Engineer: How does a binder grip a surface that mixes charged side chains, exposed tyrosines and glycine-rich loops with little but backbone to offer? That is the problem posed by this site on a Knr4/Smi1-like domain-containing protein from Vibrio. The binder is an 87-residue helical miniprotein.

Target sequence: MISSLSRLYQLNQGVSTKVLRNSVNELPFPLHPSYIELLLISNGLYSEDSLALLEIEVLKSRNDDYEVQIYLPNYVMIGDNGGGVALLMKEGDECLYEVDMGVMDEESMHKSADNLHQFLIELKGKTLDFRE

Starting binder: MGRRGRRRRERRERIRRRALFLIRDYIRYIRAVIESGGLRRPKMRRQVREILEKIEELMEKYPELAEEISEPAEETLREARELLRRL

This is the structural model for those sequences.
Amino acid sequence: MISSLSRLYQLNQGVSTKVLRNSVNELPFPLHPSYIELLLISNGLYSEDSLALLEIEVLKSRNDDYEVQIYLPNYVMIGDNGGGVALLMKEGDECLYEVDMGVMDEESMHKSADNLHQFLIELKGKTLDFRE
Amino acid sequence: MGRRGRRRRERRERIRRRALFLIRDYIRYIRAVIESGGLRRPKMRRQVREILEKIEELMEKYPELAEEISEPAEETLREARELLRRL
């Protein structure tokens, strides 16, 4: 996992289990286990193609900035593609979704991938608008 | 004020609030591209030009947002435009 990710992305140091547990307990929304697993590997990440997944320290404030939980209850924005498309996950669903950040509504939402592994590794972090 | 007028004002304010955060996010992305040397790649130059256009459109629609952009963010925009002119 780490070696595959490091070939595609700029990685950060993973969040320690203790810090992550404390951070998750303080959040007003649950995180999907696959995103938690990613945070243990890398606290956020960035690609040359402009994908940016959020560090745990800014997760709440970034979701608050876009009012995600107000307009898309049960969803959490975990990053964006640098071009105005948010990446979202929800509790109980391993799929990755994408939505227009300016509108942030379910009508503009599309499934991006079956799971984070598919998105990051097989699809190389590309949102739908960058796929052929 | 009627229900329709209140809803229209609330939607406008929502879009305006998001416009500021979108502009800040776009500028952060541009800074990351500059610092990684990404503007030497034609694909990245094209993407940054498109993002600069999006910023300009938001600033035209909401001109008051220009006063809410920090000086380092303004410097990022100037640097990006200068680099794109040269490359």
């Amino acid at each position: 996992m780490i070696s595959s990710l490091s070939r595609l992305y700029q990685l950060n140091q993973g969040v320690s289990t203790k810090v992550l547990r404390n951070s998750v307990n303080e959040l007003p929304f649950p995180l999907h286990p696959s995103y938690i697993e990613l945070l243990l590997i890398s606290n956020g990440l960035y690609s040359e193609d402009s994908l940016a997944l959020l560090e745990i320290e800014v997760l709440k404030s970034r979701n608050d900035d876009y009012e995600v939980q107000i307009y898309l209850p049960n969803y959490v924005m975990i990053g964006d593609n640098g071009g105005g498309v948010a990446l979202l996950m929800k509790e109980g669903d391993e799929c990755l979704y994408e939505v227009d950040m300016g509108v942030m509504d379910e009508e503009s939402m599309h499934k991006s991938a079956d799971n984070l592994h598919q998105f990051l590794i097989e699809l190389k972090g590309k949102t739908l608008d960058f796929r052929e | 004020m009627g229900r329709r007028g209140r809803r229209r004002r609330e939607r406008r304010e929502r879009i305006r609030r998001r416009a500021l955060f979108l502009i800040r996010d776009y500028i952060r992305y541009i800074r990351a591209v500059i610092e990684s040397g990404g503007l030497r790649r034609p694909k990245m130059r094209r993407q940054v030009r498109e993002i600069l256009e999006k910023i300009e459109e938001l600033m035209e629609k909401y001109p008051e947002l220009a006063e809410e952009i920090s000086e380092p963010a303004e410097e990022t925009l100037r640097e990006a435009r200068e680099l794109l002119r040269r490359l």

Analyst: Every structure and binding effect here is computed, not measured. The binder's first helix supplies most of the contacts, with others from the following loop and second helix. Mutated residues always belong to the binder, and the partners named for them belong to the target.

Engineer: The start is our working design. Its Tyr26, in the first helix, lies against the target's Gly83 and Gly84. Does p.Tyr26Phe reduce binding?

Analyst: No, predicted binding holds, and the working design stays. Phe covers the same glycines, so the hydroxyl seems dispensable. Elsewhere, binder Leu22 loses contact with target Tyr66, and binder Tyr29 with Gly82.

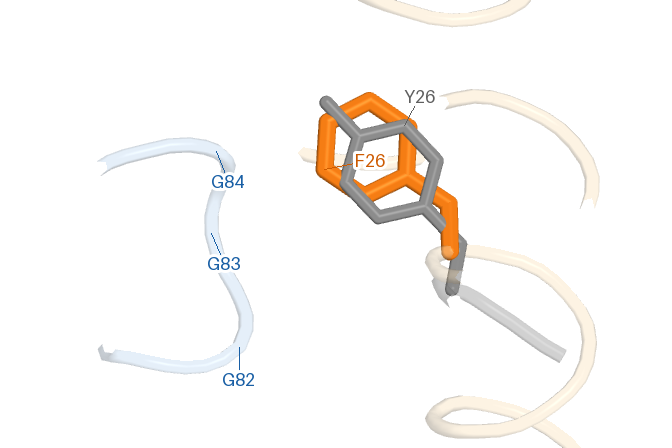
Position 26 in p.Tyr26Phe beside target Gly82, Gly83 and Gly84, with the old side chain gray, the new one orange and target residues blue. Dashes in these pictures mark polar contacts in a single prediction; only those that persist from model to model count as bonds in the text.

Engineer: Phe21, on that helix, rests against Asp65 and Tyr66, and its backbone hydrogen-bonds to Tyr66. Is p.Phe21Tyr something I'd regret ordering?

Analyst: Probably; predicted binding gets worse. The variant has no reliable placement on the target, so its contacts are unknown. An added hydroxyl may be awkward to accommodate in this contact.

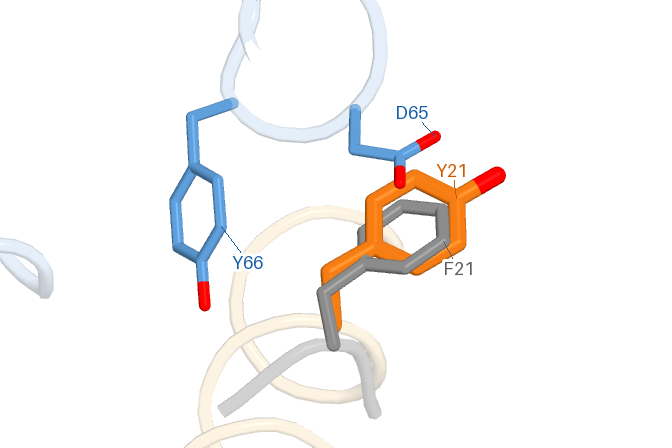
The p.Phe21Tyr mutation with target Asp65 and Tyr66.

Engineer: One turn along, Asp25 forms a salt bridge with Arg62 and both touches and hydrogen-bonds to Tyr66. With p.Asp25Gln, is binding tightened or loosened?

Analyst: Loosened, by the look of the prediction, and the binding arrangement becomes uncertain. Gln is longer and neutral, so losing the charge pairing with Arg62 is a plausible cause.

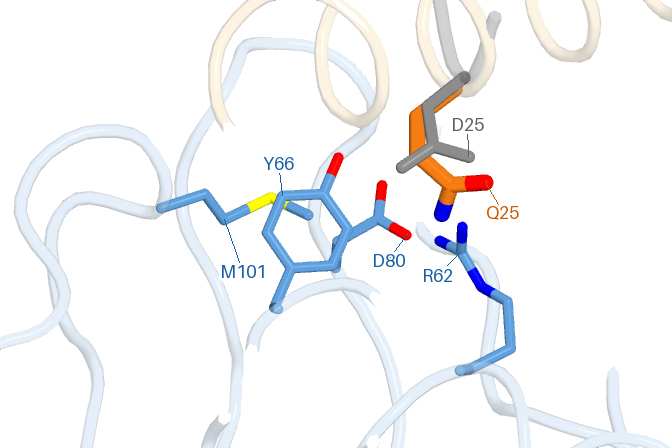
The p.Asp25Gln variant overlaid on the earlier pose, with target Arg62, Tyr66, Asp80 and Met101.

Engineer: Tyr29 in the first helix contacts Ser50 and Gly82, while Lys54 in the second hydrogen-bonds to the Gly83 backbone. Does p.Tyr29Phe/p.Lys54Tyr bind more tightly than the working design?

Analyst: No, less tightly in the prediction, with no dependable pose. Tyr may not reproduce the bond made by the flexible lysine, but the two mutations can't be judged separately.

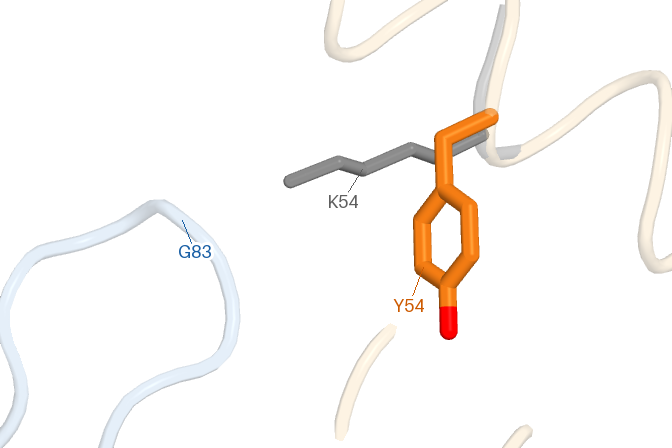
The p.Lys54Tyr mutation overlaid on the earlier pose, near target Gly83.

Engineer: Arg17, in the first helix, makes a salt bridge with Glu67, and Tyr26 covers the glycines. What happens to binding in p.Arg17His/p.Tyr26Ser?

Analyst: It likely goes down, and the modelled complex is unreliable. His is shorter and mostly neutral, while Ser offers little surface to lay over backbone. Either change could be responsible.

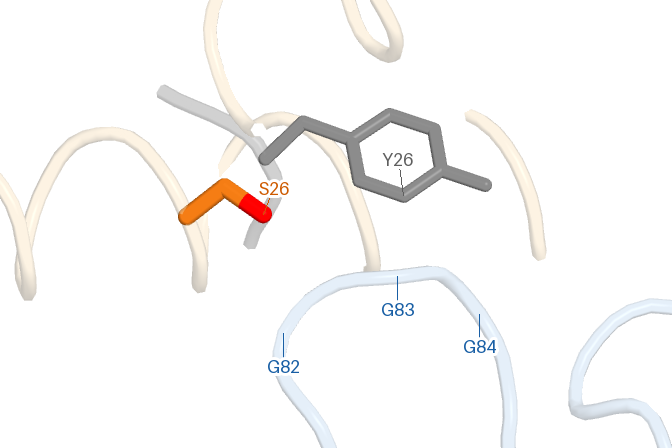
The p.Tyr26Ser mutation beside target Gly82, Gly83 and Gly84.

Engineer: Arg18, also in the first helix, lies against Tyr71, Gly102 and Met104 and hydrogen-bonds to the backbone of Gly102 and Val103. Phe21 meets Asp65 and Tyr66. If we introduced p.Arg18Glu/p.Phe21Ala, should we expect improvement?

Analyst: No, expect a decline. No clear pose emerges. Glu brings negative charge to an already acidic region and Ala removes an aromatic contact, so both may contribute.

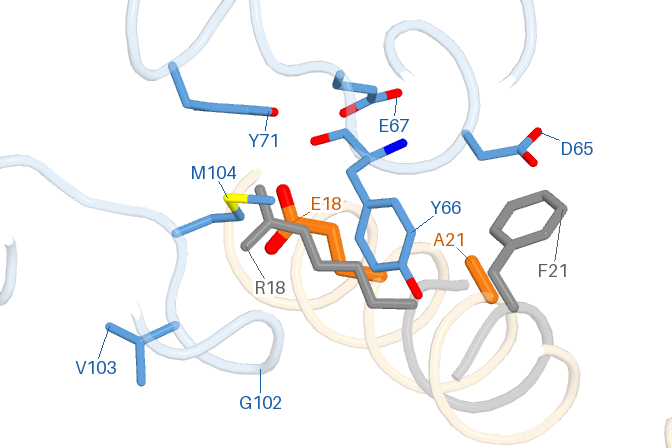
The p.Arg18Glu/p.Phe21Ala mutations with target Asp65, Tyr66, Tyr71 and Gly102 to Met104.

Engineer: Arg41, in the binder's loop, pairs with Glu48. Does p.Phe21Tyr/p.Arg41Val, which also alters the ring against Tyr66, reduce binding?

Analyst: Yes, it is predicted to, leaving the placement in doubt. Val can't form a salt bridge, but p.Phe21Tyr is already unfavorable alone, so this says little about position 41.

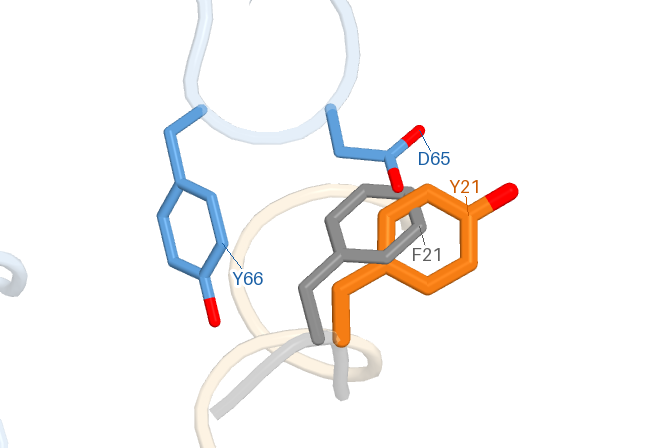
The p.Phe21Tyr mutation in this double variant, with target Asp65 and Tyr66.

Engineer: Leu22, in the first helix, nestles against Tyr66 and Met101. Lys43, in the second, sits near the like-charged Lys126. Would I regret ordering p.Leu22Trp/p.Lys43Trp?

Analyst: Probably; computed binding is worse, with no trustworthy pose. Any relief of charge repulsion may be outweighed by the bulk of the indole rings, though neither mutation is isolated.

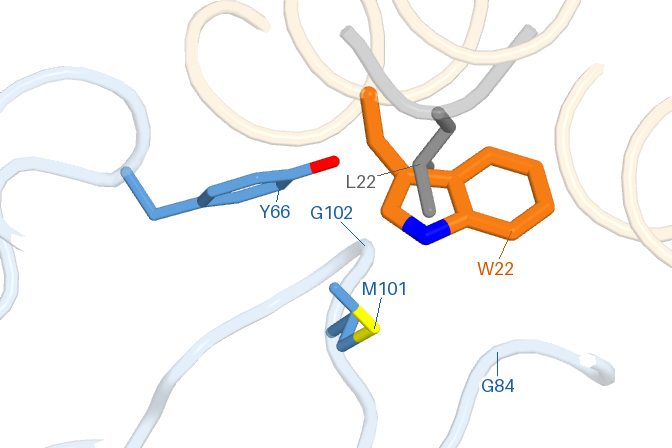
The p.Leu22Trp mutation among target Tyr66, Gly84, Met101 and Gly102.

Engineer: With p.Arg41Asn/p.Lys54Asn, changing the residues that reach Glu48 and the Gly83 backbone, is binding tightened or loosened?

Analyst: Loosened, the prediction suggests, and the pose is unresolved. Asn can hydrogen-bond, but it may lack the reach or the positive charge wanted at one or both positions.

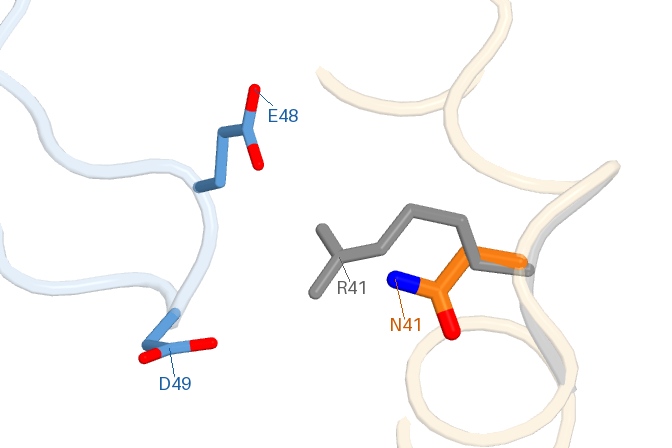
The p.Arg41Asn mutation overlaid on the earlier pose, with target Glu48 and Asp49.

Engineer: Take Leu22, against Tyr66 and Met101, together with Lys54, bonded to Gly83. Does p.Leu22Met/p.Lys54Pro bind more tightly than the working design?

Analyst: No, weaker binding is predicted, without a settled pose. Met is a mild substitution, whereas Pro removes the lysine's amine and can distort a helix. That makes Pro a suspect, though an unproven one.

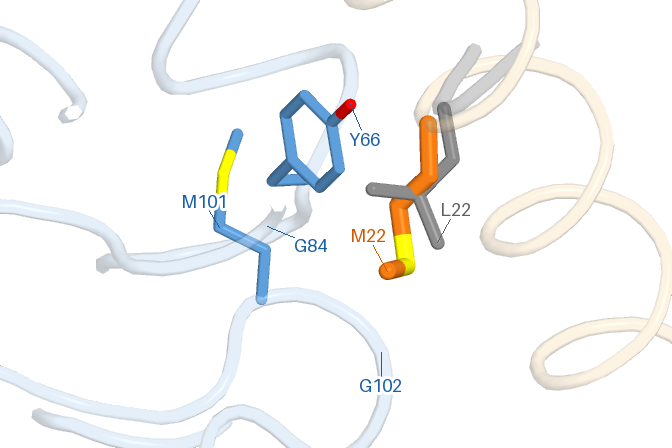
The p.Leu22Met mutation overlaid on the earlier pose, with target Tyr66, Gly84, Met101 and Gly102.

Engineer: Arg28, in the first helix, sits close to another positive charge, the target's Arg62. What happens with p.Arg28Ser?

Analyst: Predicted binding goes down, and the placement is uncertain. The contacts don't explain this, since removing a like charge ought to help. Perhaps Arg supports the binder's helix better than Ser does.

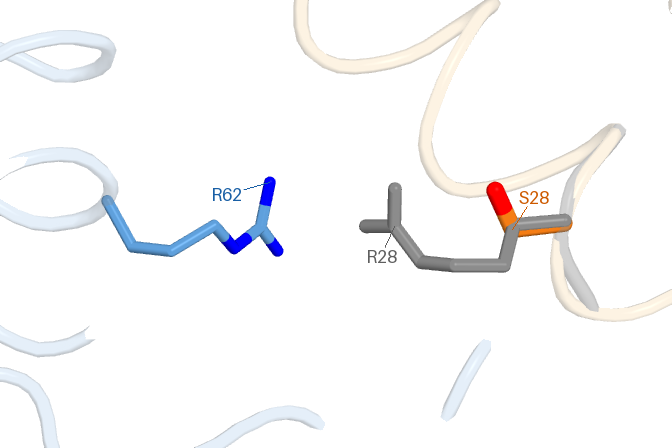
The p.Arg28Ser variant overlaid on the earlier pose, near target Arg62.

Engineer: Back to Arg17 and its salt bridge with Glu67. Should we expect p.Arg17Met alone to improve the binder?

Analyst: No, a decline is expected, with no convincing pose. Met keeps much of the length but none of the charge. That suggests the salt bridge matters, and fits the earlier variant carrying His here.

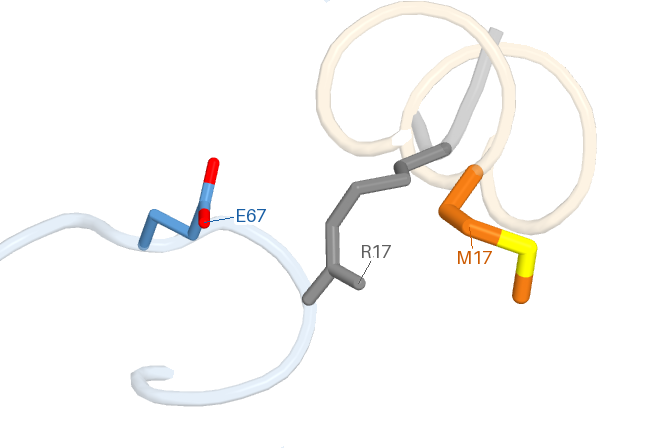
The p.Arg17Met mutation beside target Glu67.

Engineer: Arg18 reaches Tyr71 and the loop around Gly102, while Gln47 in the second helix only grazes Asp49, Ser50 and Phe130. Does p.Arg18Tyr/p.Gln47Met reduce binding?

Analyst: Yes, according to the prediction, and the geometry is left unclear. A rigid ring may fit poorly against that loop, but Met47 could share the blame.

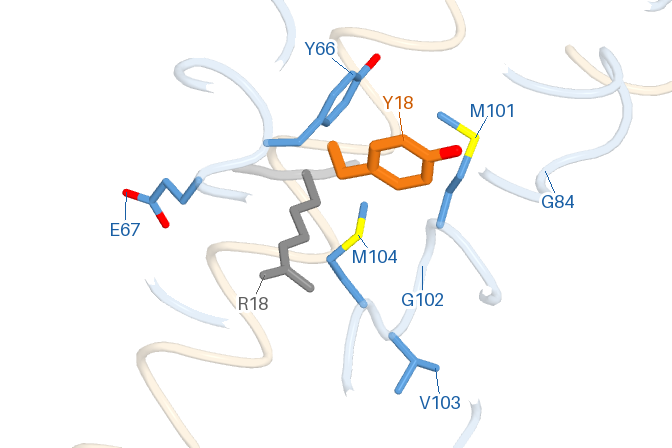
The p.Arg18Tyr mutation with target Tyr66, Glu67 and Met101 to Met104.

Engineer: Tyr29 leans on Ser50 and Gly82. Is p.Tyr29Ile an order I'd regret?

Analyst: Probably; modelled binding gets worse, and no pose can be trusted. Ile trades a flat ring for a branched aliphatic group, which may fit differently, but there are no contacts to confirm a reason.

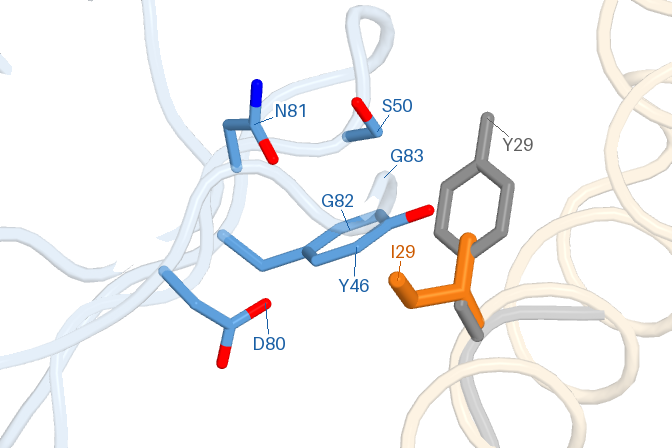
The p.Tyr29Ile variant overlaid on the earlier pose, with target Tyr46, Ser50 and Asp80 to Gly83.

Engineer: And with p.Tyr29Val, at that same contact with Ser50 and Gly82, is binding tightened or loosened?

Analyst: Greatly tightened, by the look of the prediction, so this becomes the working design. Val touches Gly82 but not Ser50, and binder Leu22 loses its side-chain contact with Tyr66. A compact residue may let the helix settle against the glycine loop. Still, Ile is only one carbon larger, and the contacts don't account for so sharp a difference.

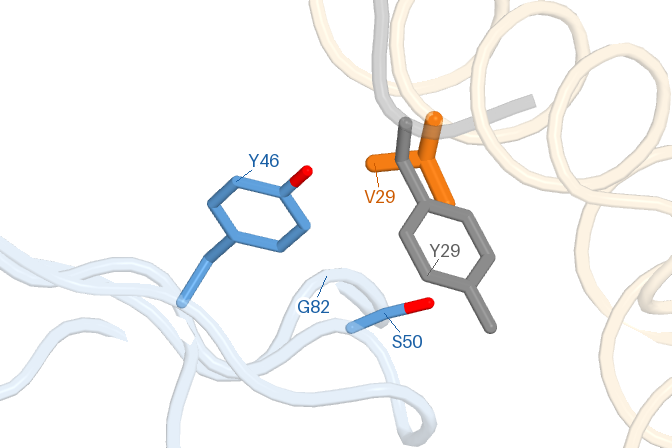
The p.Tyr29Val mutation with target Tyr46, Ser50 and Gly82.

Engineer: With Val29 in place, Arg14 in the first helix hydrogen-bonds to Tyr71. Arg18 now lies against Tyr66 and Gly102, bonding to the latter's backbone. Does p.Arg14His/p.Arg18Leu bind more tightly than the working design?

Analyst: Yes, it is predicted to bind more tightly, and both mutations carry forward. His14 rests against Tyr71, and Leu18 contacts Tyr66, Gly102, Val103 and Met104. Binder Arg11 also gains a hydrogen bond to the Val103 backbone and a salt bridge with Asp105. Leu may suit this largely nonpolar patch, being uncharged unlike Glu and smaller than Tyr, but the credit belongs to the pair.

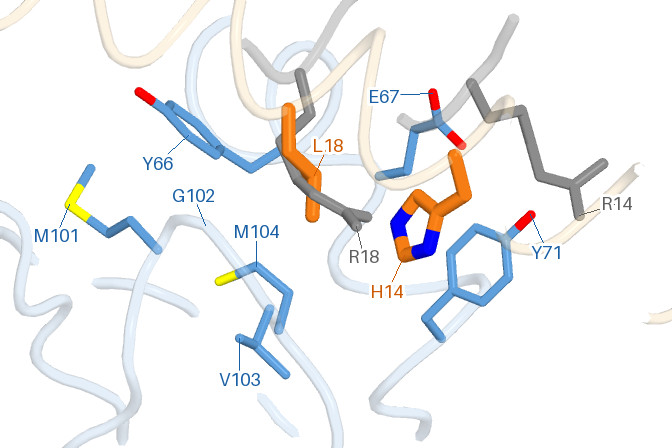
The p.Arg14His/p.Arg18Leu mutations with target Tyr66, Tyr71 and Met101 to Met104.

Engineer: In this working design, Tyr26 still covers Gly83 and Gly84. What happens to binding with p.Tyr26Gln?

Analyst: It likely drops sharply. Gln hydrogen-bonds to the Gly82 backbone and touches Gly83, but leaves Gly84. Binder Lys54 swaps its bond to Gly83 for a salt bridge with Asp100. The new polar contacts apparently can't replace a flat ring over the glycines, consistent with the earlier Phe and Ser variants.

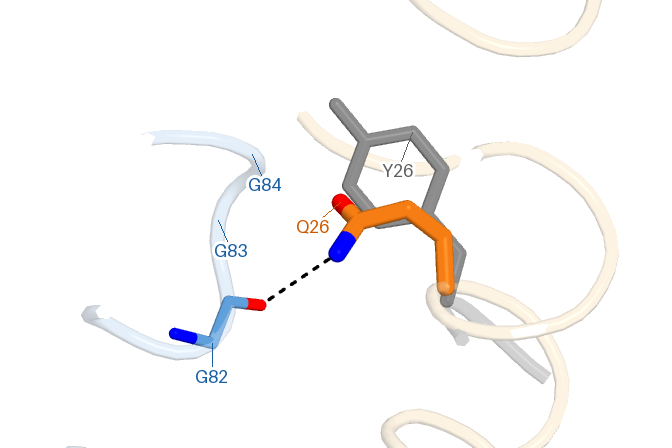
The p.Tyr26Gln mutation beside target Gly82, Gly83 and Gly84.

Engineer: Ile51, in the second helix, just brushes Gly82, next to the glycines under Tyr26. Should we expect improvement from p.Tyr26Phe/p.Ile51Pro?

Analyst: No, expect a large decline. Phe still covers Gly83 and Gly84, and Pro still skims Gly82. However, binder Arg41 loses its bond to the Glu48 backbone and binder Lys43 loses its contact and salt bridge with Asp49, while binder Arg46 gains contact with Phe130. Phe26 is tolerated in the starting design, so proline disturbing the second helix is the likelier cause, though it isn't tested alone.

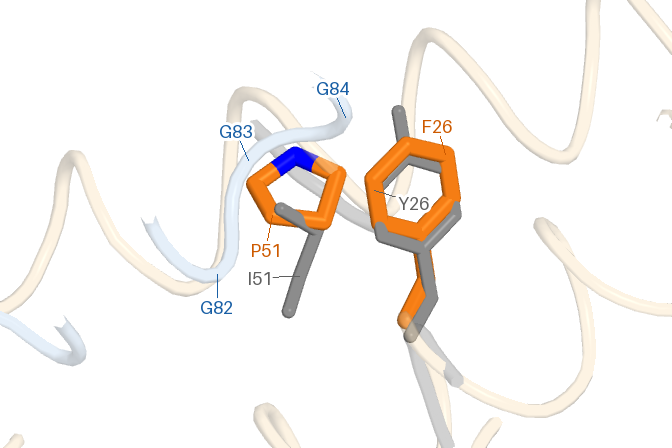
The p.Tyr26Phe/p.Ile51Pro mutations with target Gly82, Gly83 and Gly84.

Engineer: Which design comes out best overall?

Analyst: The one carrying p.Arg14His/p.Arg18Leu/p.Tyr29Val. It is predicted to bind far better than the start, with a confidently modelled interface.

Final binder: MGRRGRRRRERREHIRRLALFLIRDYIRVIRAVIESGGLRRPKMRRQVREILEKIEELMEKYPELAEEISEPAEETLREARELLRRL

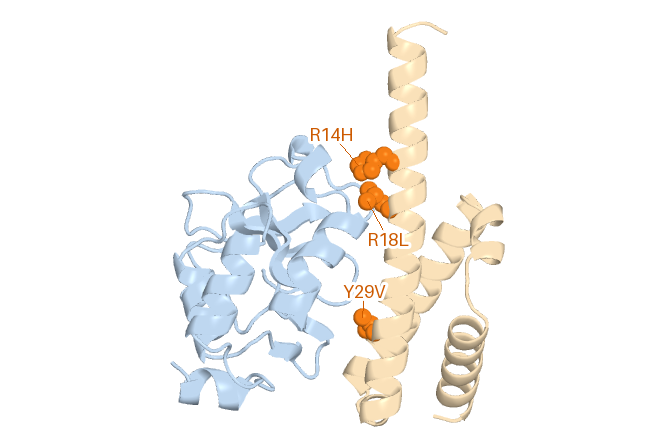
The whole final complex, with the target pale blue, the binder pale orange and side chains that differ from the start as orange spheres.

Engineer: So what does this target want from a binder?

Analyst: The predictions favor a first helix that matches each patch it crosses. That means Phe21 against target Asp65 and Tyr66, a negative Asp25 facing Arg62, and a positive Arg17 facing Glu67. Over the target's glycines, they favor an aromatic ring at binder position 26 and a compact Val at 29. His14 and Leu18 are favored together, against Tyr71 and the loop around Val103.

Supporting contacts, less directly tested, run from binder Arg11 to Asp105, Leu22 to Met101, Arg41 and Lys43 to Asp49, and Lys54 to the Gly83 backbone.

The predictions argue against neutralizing positions 17 or 25, Tyr at 21, Gln at 26, Ile at 29 and, more tentatively, proline in the second helix. They also favor Arg28 over Ser despite the nearby target arginine, so an apparent charge clash is not reason enough to remove a residue.